Side chains at the interface of a nanobody and a glycoside hydrolase

The target is a family 16 glycoside hydrolase from Thalassolituus sp. The site spans several strands and their neighboring loops, where tryptophans lie among charged and polar side chains.

Target sequence: MQYQPGRRRDAINHPNSVEVVDGRLIITTSSQGGETPTTGMIRTKKEFLYGYFETKVRFQKHQGHWSAMWLQSSIINQFLTPTQGGVEFDIFEYRANQPDIIQTALHWGGYGDNHQIQKQLSEISNNTENPWYIIGGLWTEAGWKVYINGNKYAEFDHPVSSQFQYIVLSLEVSKWAGEIPKNQFQDSVEFDYIRVYGEFK

Starting nanobody sequence: EVQLVESGGGLVQPGGSLRLSCAASGFTLNSYDMSWVRQAPGKGLEWVSYIENGDGIANYADSVKGRFTISRDNSKNTLYLQMNSLRAEDTASYYCARDRYKGDIYDVWGQGTLVTVSS

Predicted complex (target, then binder):
């Protein structure tokens, strides 16, 4: 499902930037030079309350854009409290200009003047022989945890959401991830699978 | 009452150095992502550098990497741009700008400070 189609940050979200090839979901950022890049952003139709959200991902190679798997609440802008409005849970955010770092973040209170954020940076090994990472986000009534290749890298015990939330996959463009080259550019993130295990309360 | 004020511009020789300051008032600088953006005479805006809130990561345009350093001093609520090995093409008005989140939109701008690099 398309998520936020059209202009977003320094790019245009377009359905043609998201494709499935040989059972892999691929999101591509592309530019023809001198024009606003196109990229992709999709969400699940299904929403979840708690669970373990896992992906096998191959990161993009170049700076200028960042890949992410995250959980969003459809009512996050309606309430200041995380239990009523939900919590954006960024299970991972990856920027190639910081190739040894994965960011995990929580956002709540809407995206206006009351916006709150907590974040944690996790160091990862640069793996040129096996470029795939298995990343999981655990969401329970007690909080949030992130695992990378089976090891716990991030943990937050508050704020806690009790709202149904959906999964978003994205490859976004802004100067937060560095500058995209002015000439022709094409680069992609690949998700081999997305799995949800919903047993926790 | 939210305000950004740049200072430290001037005339400098090629190869020289200059440090720009951006004093913030009406908000806590460390709570926001911040950028330096420049405009050469007769040209459009060009992003120069970006720094994340908190103990955040800095990013640079390729044209300034290795020569410019963005930083902040939270005790003075002030953002800095250290510019080394200056070149004629660095001649511009330099603006600091506050970013809401991850390069989404610059919602507060300074008035700018002029840097001229000339023999």
């Amino acid at each position: 499902m398309q998520y936020q189609p059209g202009r977003r940050r320094d790019a245009i979200n377009h359905p043609n930037s998201v494709e499935v090839v040989d059972g892999r979901l691929i999101i591509t950022t592309s530019s023809q030079g001198g024009e606003t890049p196109t990229t992709g952003m999709i969400r699940t139709k299904k929403e979840f309350l708690y669970g373990y959200f896992e992906t096998k991902v191959r990161f993009q190679k170049h700076q200028g854009h960042w890949s992410a798997m995250w959980l969003q609440s459809s009512i996050i802008n309606q309430f200041l409290t995380p239990t009523q409005g939900g919590v954006e849970f960024d299970i991972f955010e990856y920027r190639a200009n910081q190739p040894d770092i994965i960011q995990t973040a929580l956002h709540w209170g809407g995206y206006g003047d009351n916006h709150q954020i907590q974040k944690q940076l996790s160091e990862i090994s640069n793996n040129t022989e096996n470029p795939w990472y298995i990343i999981g986000g655990l969401w329970t009534e007690a909080g949030w945890k992130v695992y990378i290749n089976g090891n716990k890298y991030a943990e937050f015990d508050h704020p806690v959401s009790s709202q149904f939330q959906y999964i978003v996959l994205s490859l976004e463009v802004s100067k937060w991830a560095g500058e995209i080259p002015k000439n022709q550019f094409q680069d992609s993130v690949e998700f081999d699978y997305i799995r949800v295990y919903g047993e926790f309360k | 009452e939210v305000q950004l004020v740049e200072s430290g511009g001037g005339l400098v020789q090629p190869g020289g150095s200059l440090r720009l300051s951006c004093a913030a008032s009406g908000f806590t600088l460390n709570s926001y992502d911040m950028s330096w953006v420049r405009q050469a005479p007769g040209k459009g805006l060009e992003w120069v550098s970006y720094i994340e809130n908190g103990d955040g990561i800095a990013n640079y345009a390729d044209s300034v990497k290795g020569r410019f350093t963005i930083s902040r001093d939270n005790s003075k609520n002030t953002l800095y741009l250290q510019m080394n090995s200056l070149r004629a093409e660095d001649t511009a008005s330099y603006y600091c700008a506050r970013d809401r989140y991850k390069g989404d939109i610059y919602d507060v701008w300074g008035q700018g400070t002029l840097v001229t690099v000339s023999s």

All structures and binding effects described here are computed, not measured. Residues are numbered sequentially along each chain, not by an antibody scheme. Each mutant is built from, and compared with, the running best, initially the starting nanobody.

The first mutant is Ile57Leu/Lys102Gly/Asp104Glu. In CDR2, Ile57 rests against target Gln98, and in CDR3, Asp104 touches target Arg9. Lys102 lies against target Trp66 and Trp176, forms a salt bridge with Glu93, and hydrogen-bonds through its backbone to Ser174. Predicted binding is weaker, and no reliable pose emerges. Removing the lysine side chain is a plausible cause, but the three effects cannot be separated.

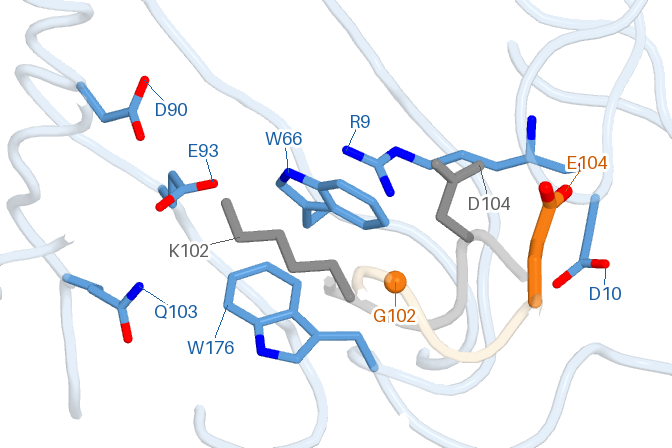
Lys102Gly and Asp104Glu, with old side chains in gray, new ones in orange, and target residues, including Arg9, Trp66, Glu93 and Trp176, in blue. Throughout, dashed lines are the polar contacts of just the one model drawn; the text goes by what most predictions agree on, which may be fewer bonds.

Lys102Phe changes only the lysine, offering the two target tryptophans an aromatic ring. It is predicted to destabilize the complex. The ring's placement is uncertain, but it cannot replace the charge pairing with target Glu93.

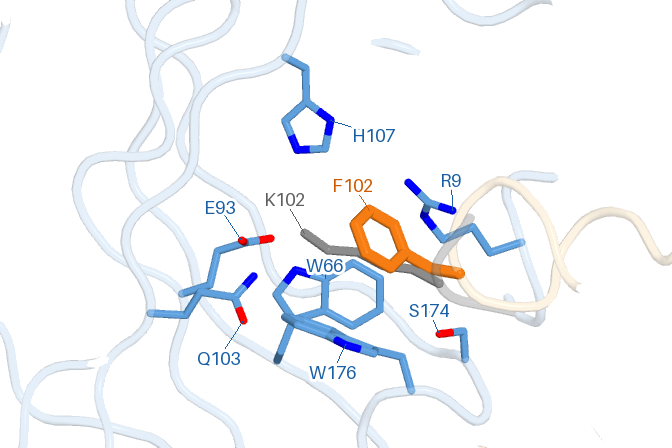
Lys102Phe with target Trp66, Glu93 and Trp176.

Asn59Phe replaces a CDR2 residue that hydrogen-bonds to target Asn97 and the backbone of Lys175 and Trp176, and touches Gly178. Predicted affinity is lower, with no dependable geometry. The likely cost is the loss of the amide's hydrogen bonds, which phenylalanine cannot make.

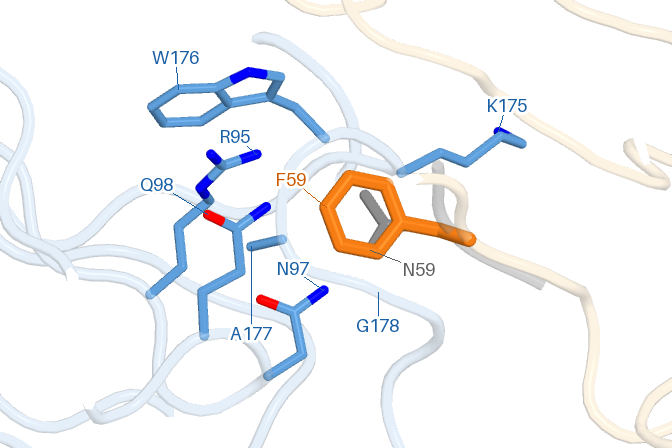
Asn59Phe with target Asn97, Lys175, Trp176 and Gly178.

Lys102Ser puts a small polar residue where lysine reaches target Glu93 and the tryptophans. This mutant is a poorer predicted binder, and its pose is unresolved. Serine probably lacks both the reach and the charge for these contacts.

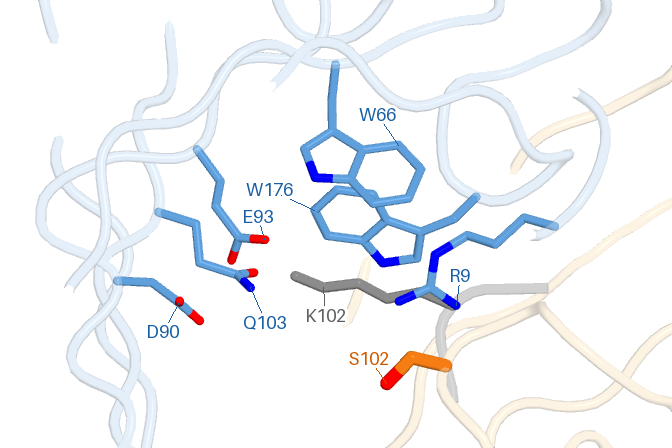
Lys102Ser, laid onto the earlier design's pose, with target Trp66, Glu93 and Trp176.

Gly103Leu adds a branched side chain where CDR3 only grazes target Arg9 and Ser174. Predicted binding is reduced, and no new contacts can be assigned. Leucine may crowd the loop or restrict its backbone.

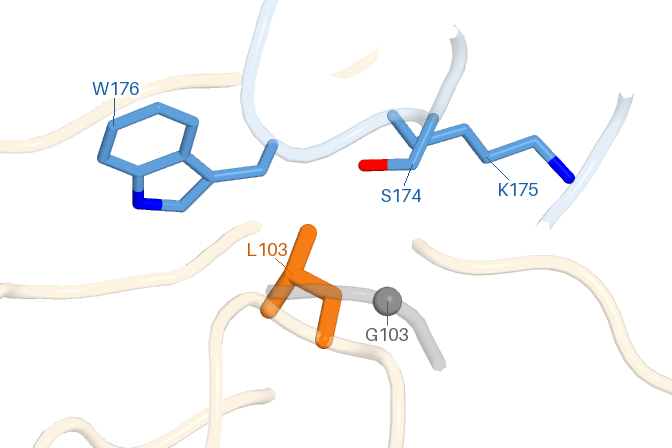
Gly103Leu with target Ser174, Lys175 and Trp176.

Tyr50Phe removes the hydroxyl from a CDR2 ring that leans on target Lys175 and Trp176. Predicted binding is weaker, and the nanobody has no settled position. The tyrosine shows no hydrogen bond to the target, so its contacts do not explain the loss.

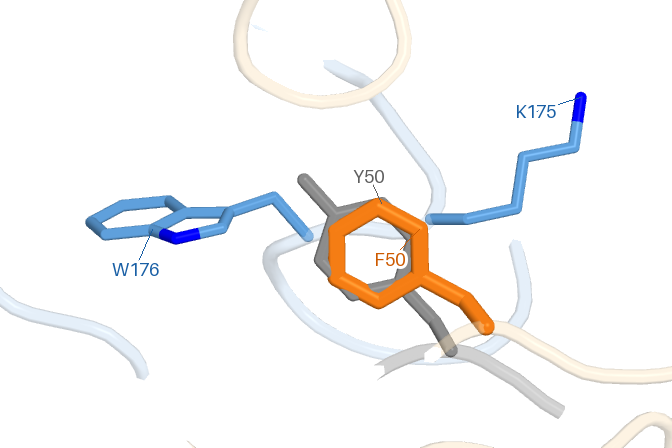
Tyr50Phe with target Lys175 and Trp176.

Lys102Tyr presents a ring and a hydroxyl to the lysine's target partners, Trp66, Trp176 and Glu93. Predicted affinity is lower, without a trustworthy pose. Together with the phenylalanine and serine results, this suggests that neither bulk nor polarity substitutes for a long, positively charged side chain.

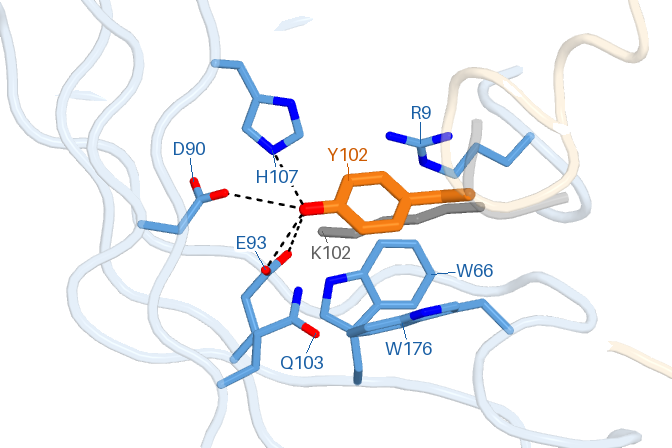
Lys102Tyr with target Trp66, Glu93 and Trp176.

Ile105Asp makes a hydrophobic CDR3 residue acidic at a position with no steady target contact. The substitution is predicted to stabilize the complex, and the mutant becomes the running best. Asp105 makes no lasting contact either, but binder Lys102 gains a backbone hydrogen bond to target Arg9. The benefit may therefore be indirect, acting through the shape of the loop.

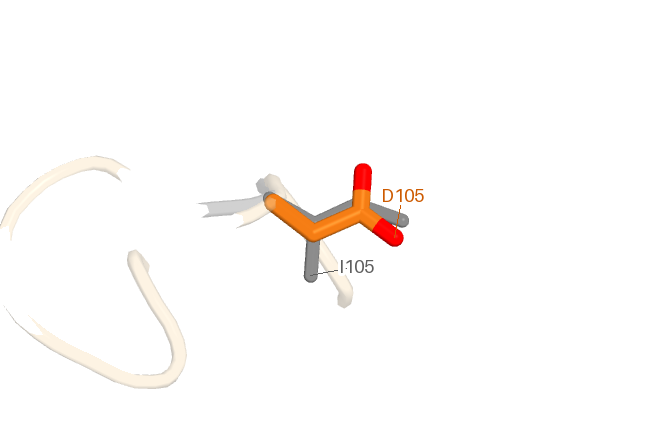
Ile105Asp, with no target residue near enough to be drawn.

Gly54Phe/Asp55Phe/Gly103Ser alters two CDR2 residues that have no steady partners, along with the glycine that now brushes target Arg9, Asp10 and Ser174. Predicted binding is stronger, and all three substitutions are carried forward. Phe54 lies against target Ile117 and Lys119, Phe55 covers Lys119, Gln120 and Leu121, and Ser103 only grazes Arg9. Binder Tyr101 trades its contacts with target His107 and His115 for a hydrogen bond to target Gln103 and packing against Ile117, while binder Asp104 nears the like-charged target Asp10. The rings plausibly help by burying nonpolar strand surface, including the lysine's hydrocarbon stem, although no substitution can be credited individually.

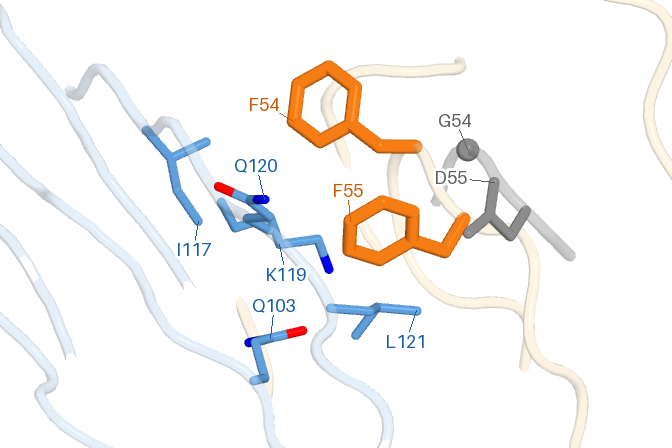
Gly54Phe and Asp55Phe with target Ile117, Lys119, Gln120 and Leu121.

Tyr50Leu exchanges the ring beside target Lys175 and Trp176 for a smaller aliphatic group. Predicted affinity is higher, and Leu50 joins the running best. It retains only the Lys175 contact, and binder Ile57 loses a contact with target Arg95, so the contacts do not account for the gain. Leucine may fit better than a ring, though phenylalanine was tested in an earlier background.

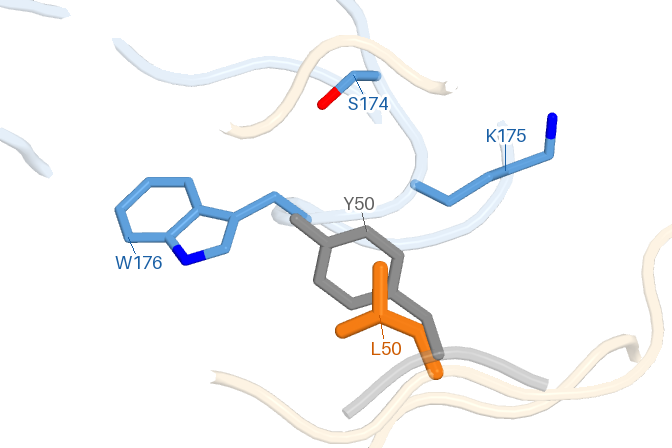
Tyr50Leu with target Ser174, Lys175 and Trp176.

Phe54Leu replaces a ring that now touches only target Lys119. Predicted binding is reduced. Leucine still reaches Lys119, but packing is lost between binder Glu52 and target Trp176, and between binder Tyr101 and target Ile117. The ring may help seat the wider interface.

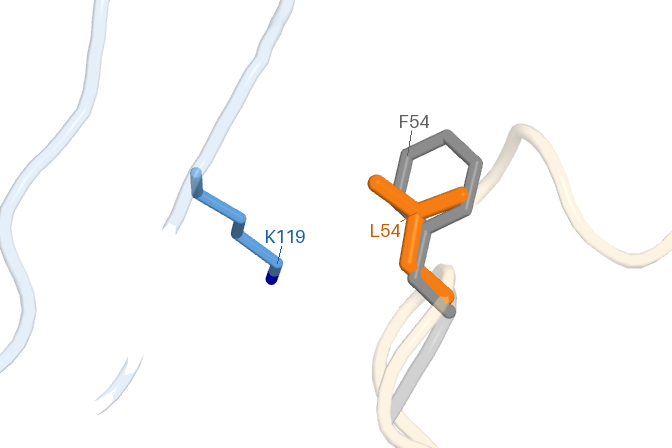
Phe54Leu with target Lys119.

Leu50Asn/Ser103Asn/Asp104Asn introduces three amides. Leu50 touches target Lys175, and Ser103 skims Arg9, Asp10 and Ser174. Asp104 now sits against target Asp10, Ser174 and Lys175, forming a salt bridge with that lysine and a hydrogen bond to its backbone. The mutant is a far poorer predicted binder with no well-defined pose. Losing both nonpolar packing and charge pairing around Lys175 could explain this, but the individual effects are unknown.

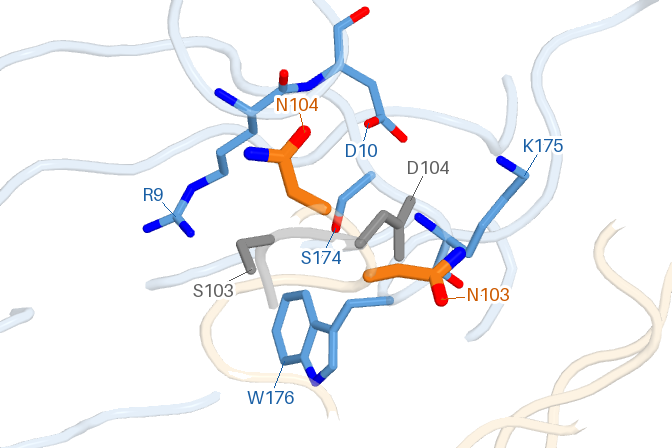
Ser103Asn and Asp104Asn, laid onto the earlier design's pose, with target Arg9, Asp10, Ser174 and Lys175.

Phe54Tyr/Tyr101Arg/Asp104Leu changes the ring on target Lys119, the acid paired with target Lys175, and Tyr101, which rests on target His115 and Ile117 and hydrogen-bonds through its backbone to Arg9. Predicted binding is much weaker, and the new contacts are uncertain. Adding a positive charge while removing a negative one may be unfavorable near target Arg9 and Lys175.

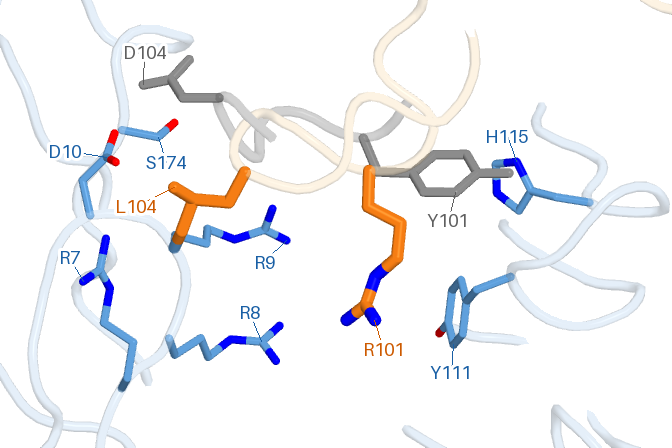
Tyr101Arg and Asp104Leu with target Arg9, Asp10, His115 and Ser174.

Glu52Tyr/Tyr101Leu/Asp104Asn alters the same two CDR3 positions together with Glu52 of CDR2, which forms salt bridges with target Arg95 and Lys119 and both touches and hydrogen-bonds to Trp176. The combination is predicted to destabilize the complex greatly, leaving no credible arrangement. Neutralizing two acids that face basic residues is a likely contributor, though the loss of the Tyr101 ring may also matter.

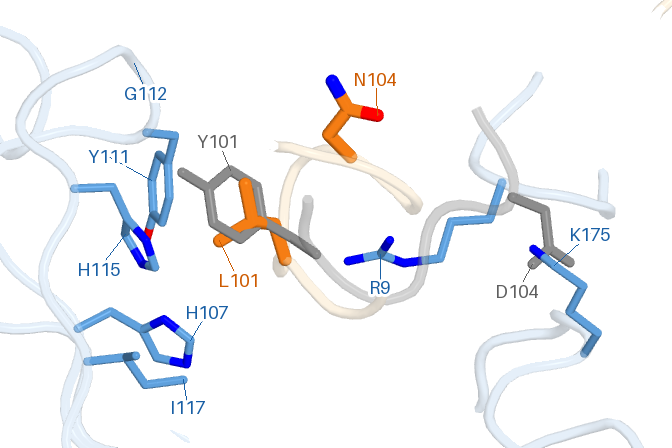
Tyr101Leu and Asp104Asn with target Arg9, His115, Ile117 and Lys175.

Arg100Gly removes a CDR3 side chain that pairs with target Asp113 in the starting design but has no steady partner in the running best. Predicted affinity is far lower, and the nanobody cannot be placed reliably. Direct contacts offer no explanation; glycine may make the loop too flexible, or the arginine may support it internally.

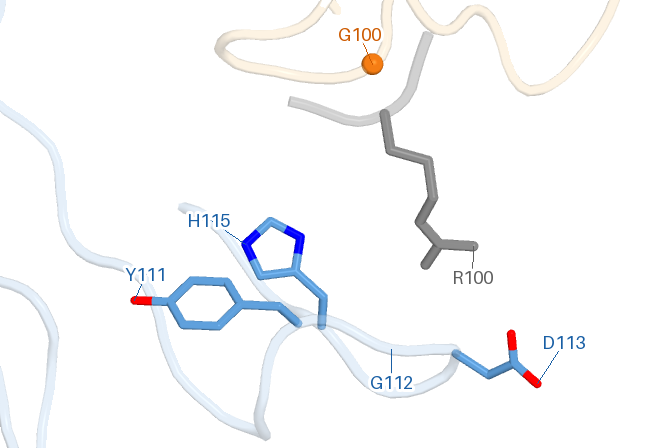
Arg100Gly with target Tyr111, Asp113 and His115.

Tyr101Arg changes only the residue lying on target His115 and Ile117. Predicted binding is sharply reduced, with no clear pose. Arginine probably replaces the ring's packing poorly and may be repelled by target Arg9. This substitution could by itself account for the outcome of the earlier triple mutant containing it.

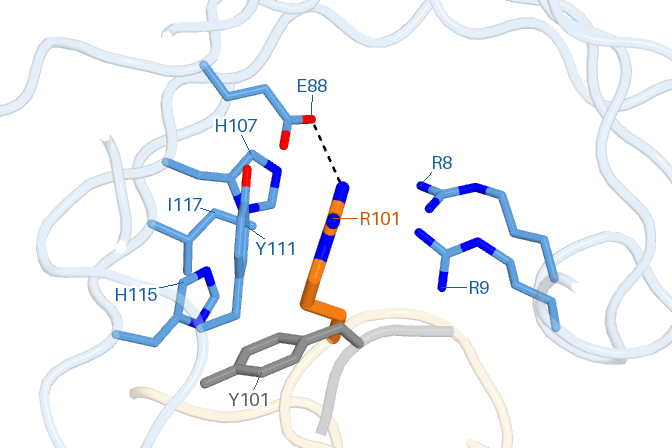
Tyr101Arg with target Arg9, His115 and Ile117.

The best design overall is Tyr50Leu/Gly54Phe/Asp55Phe/Gly103Ser/Ile105Asp. It is a far better predicted binder than the starting nanobody, and its interface is modelled with moderate confidence.

Final sequence: EVQLVESGGGLVQPGGSLRLSCAASGFTLNSYDMSWVRQAPGKGLEWVSLIENFFGIANYADSVKGRFTISRDNSKNTLYLQMNSLRAEDTASYYCARDRYKSDDYDVWGQGTLVTVSS

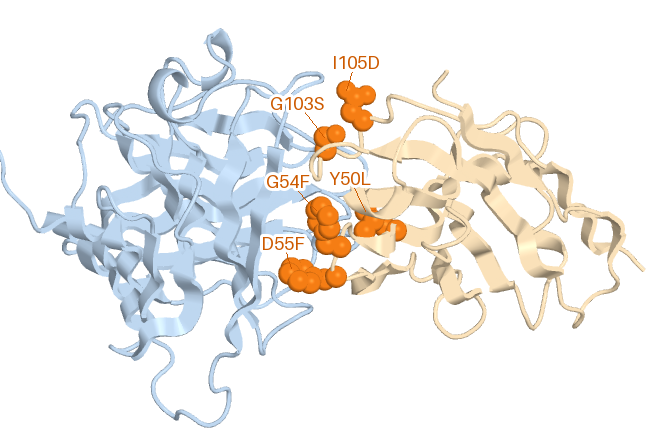
The final complex, with the target in pale blue, the binder in pale orange, and side chains that differ from the start as orange spheres.

Against this target, the predictions favor a binder with matched polar contacts supported by nonpolar packing. Single substitutions argue for a long cation at binder position 102, reaching target Glu93 alongside the tryptophans, a hydrogen-bonding amide at 59, and tyrosine over arginine at 101. Acids at binder positions 52 and 104 complement target Arg95, Lys119 and Lys175, although the evidence for them comes only from contacts and combined substitutions.

Elsewhere on the binder, the predictions favor leucine at 50, aspartate at 105, and phenylalanines at 54 and 55 in company with serine at 103. They disfavor neutral residues at 102, phenylalanine at 50 or 59, leucine at 54 or 103, and glycine at 100, where the arginine appears to matter even without a steady target contact.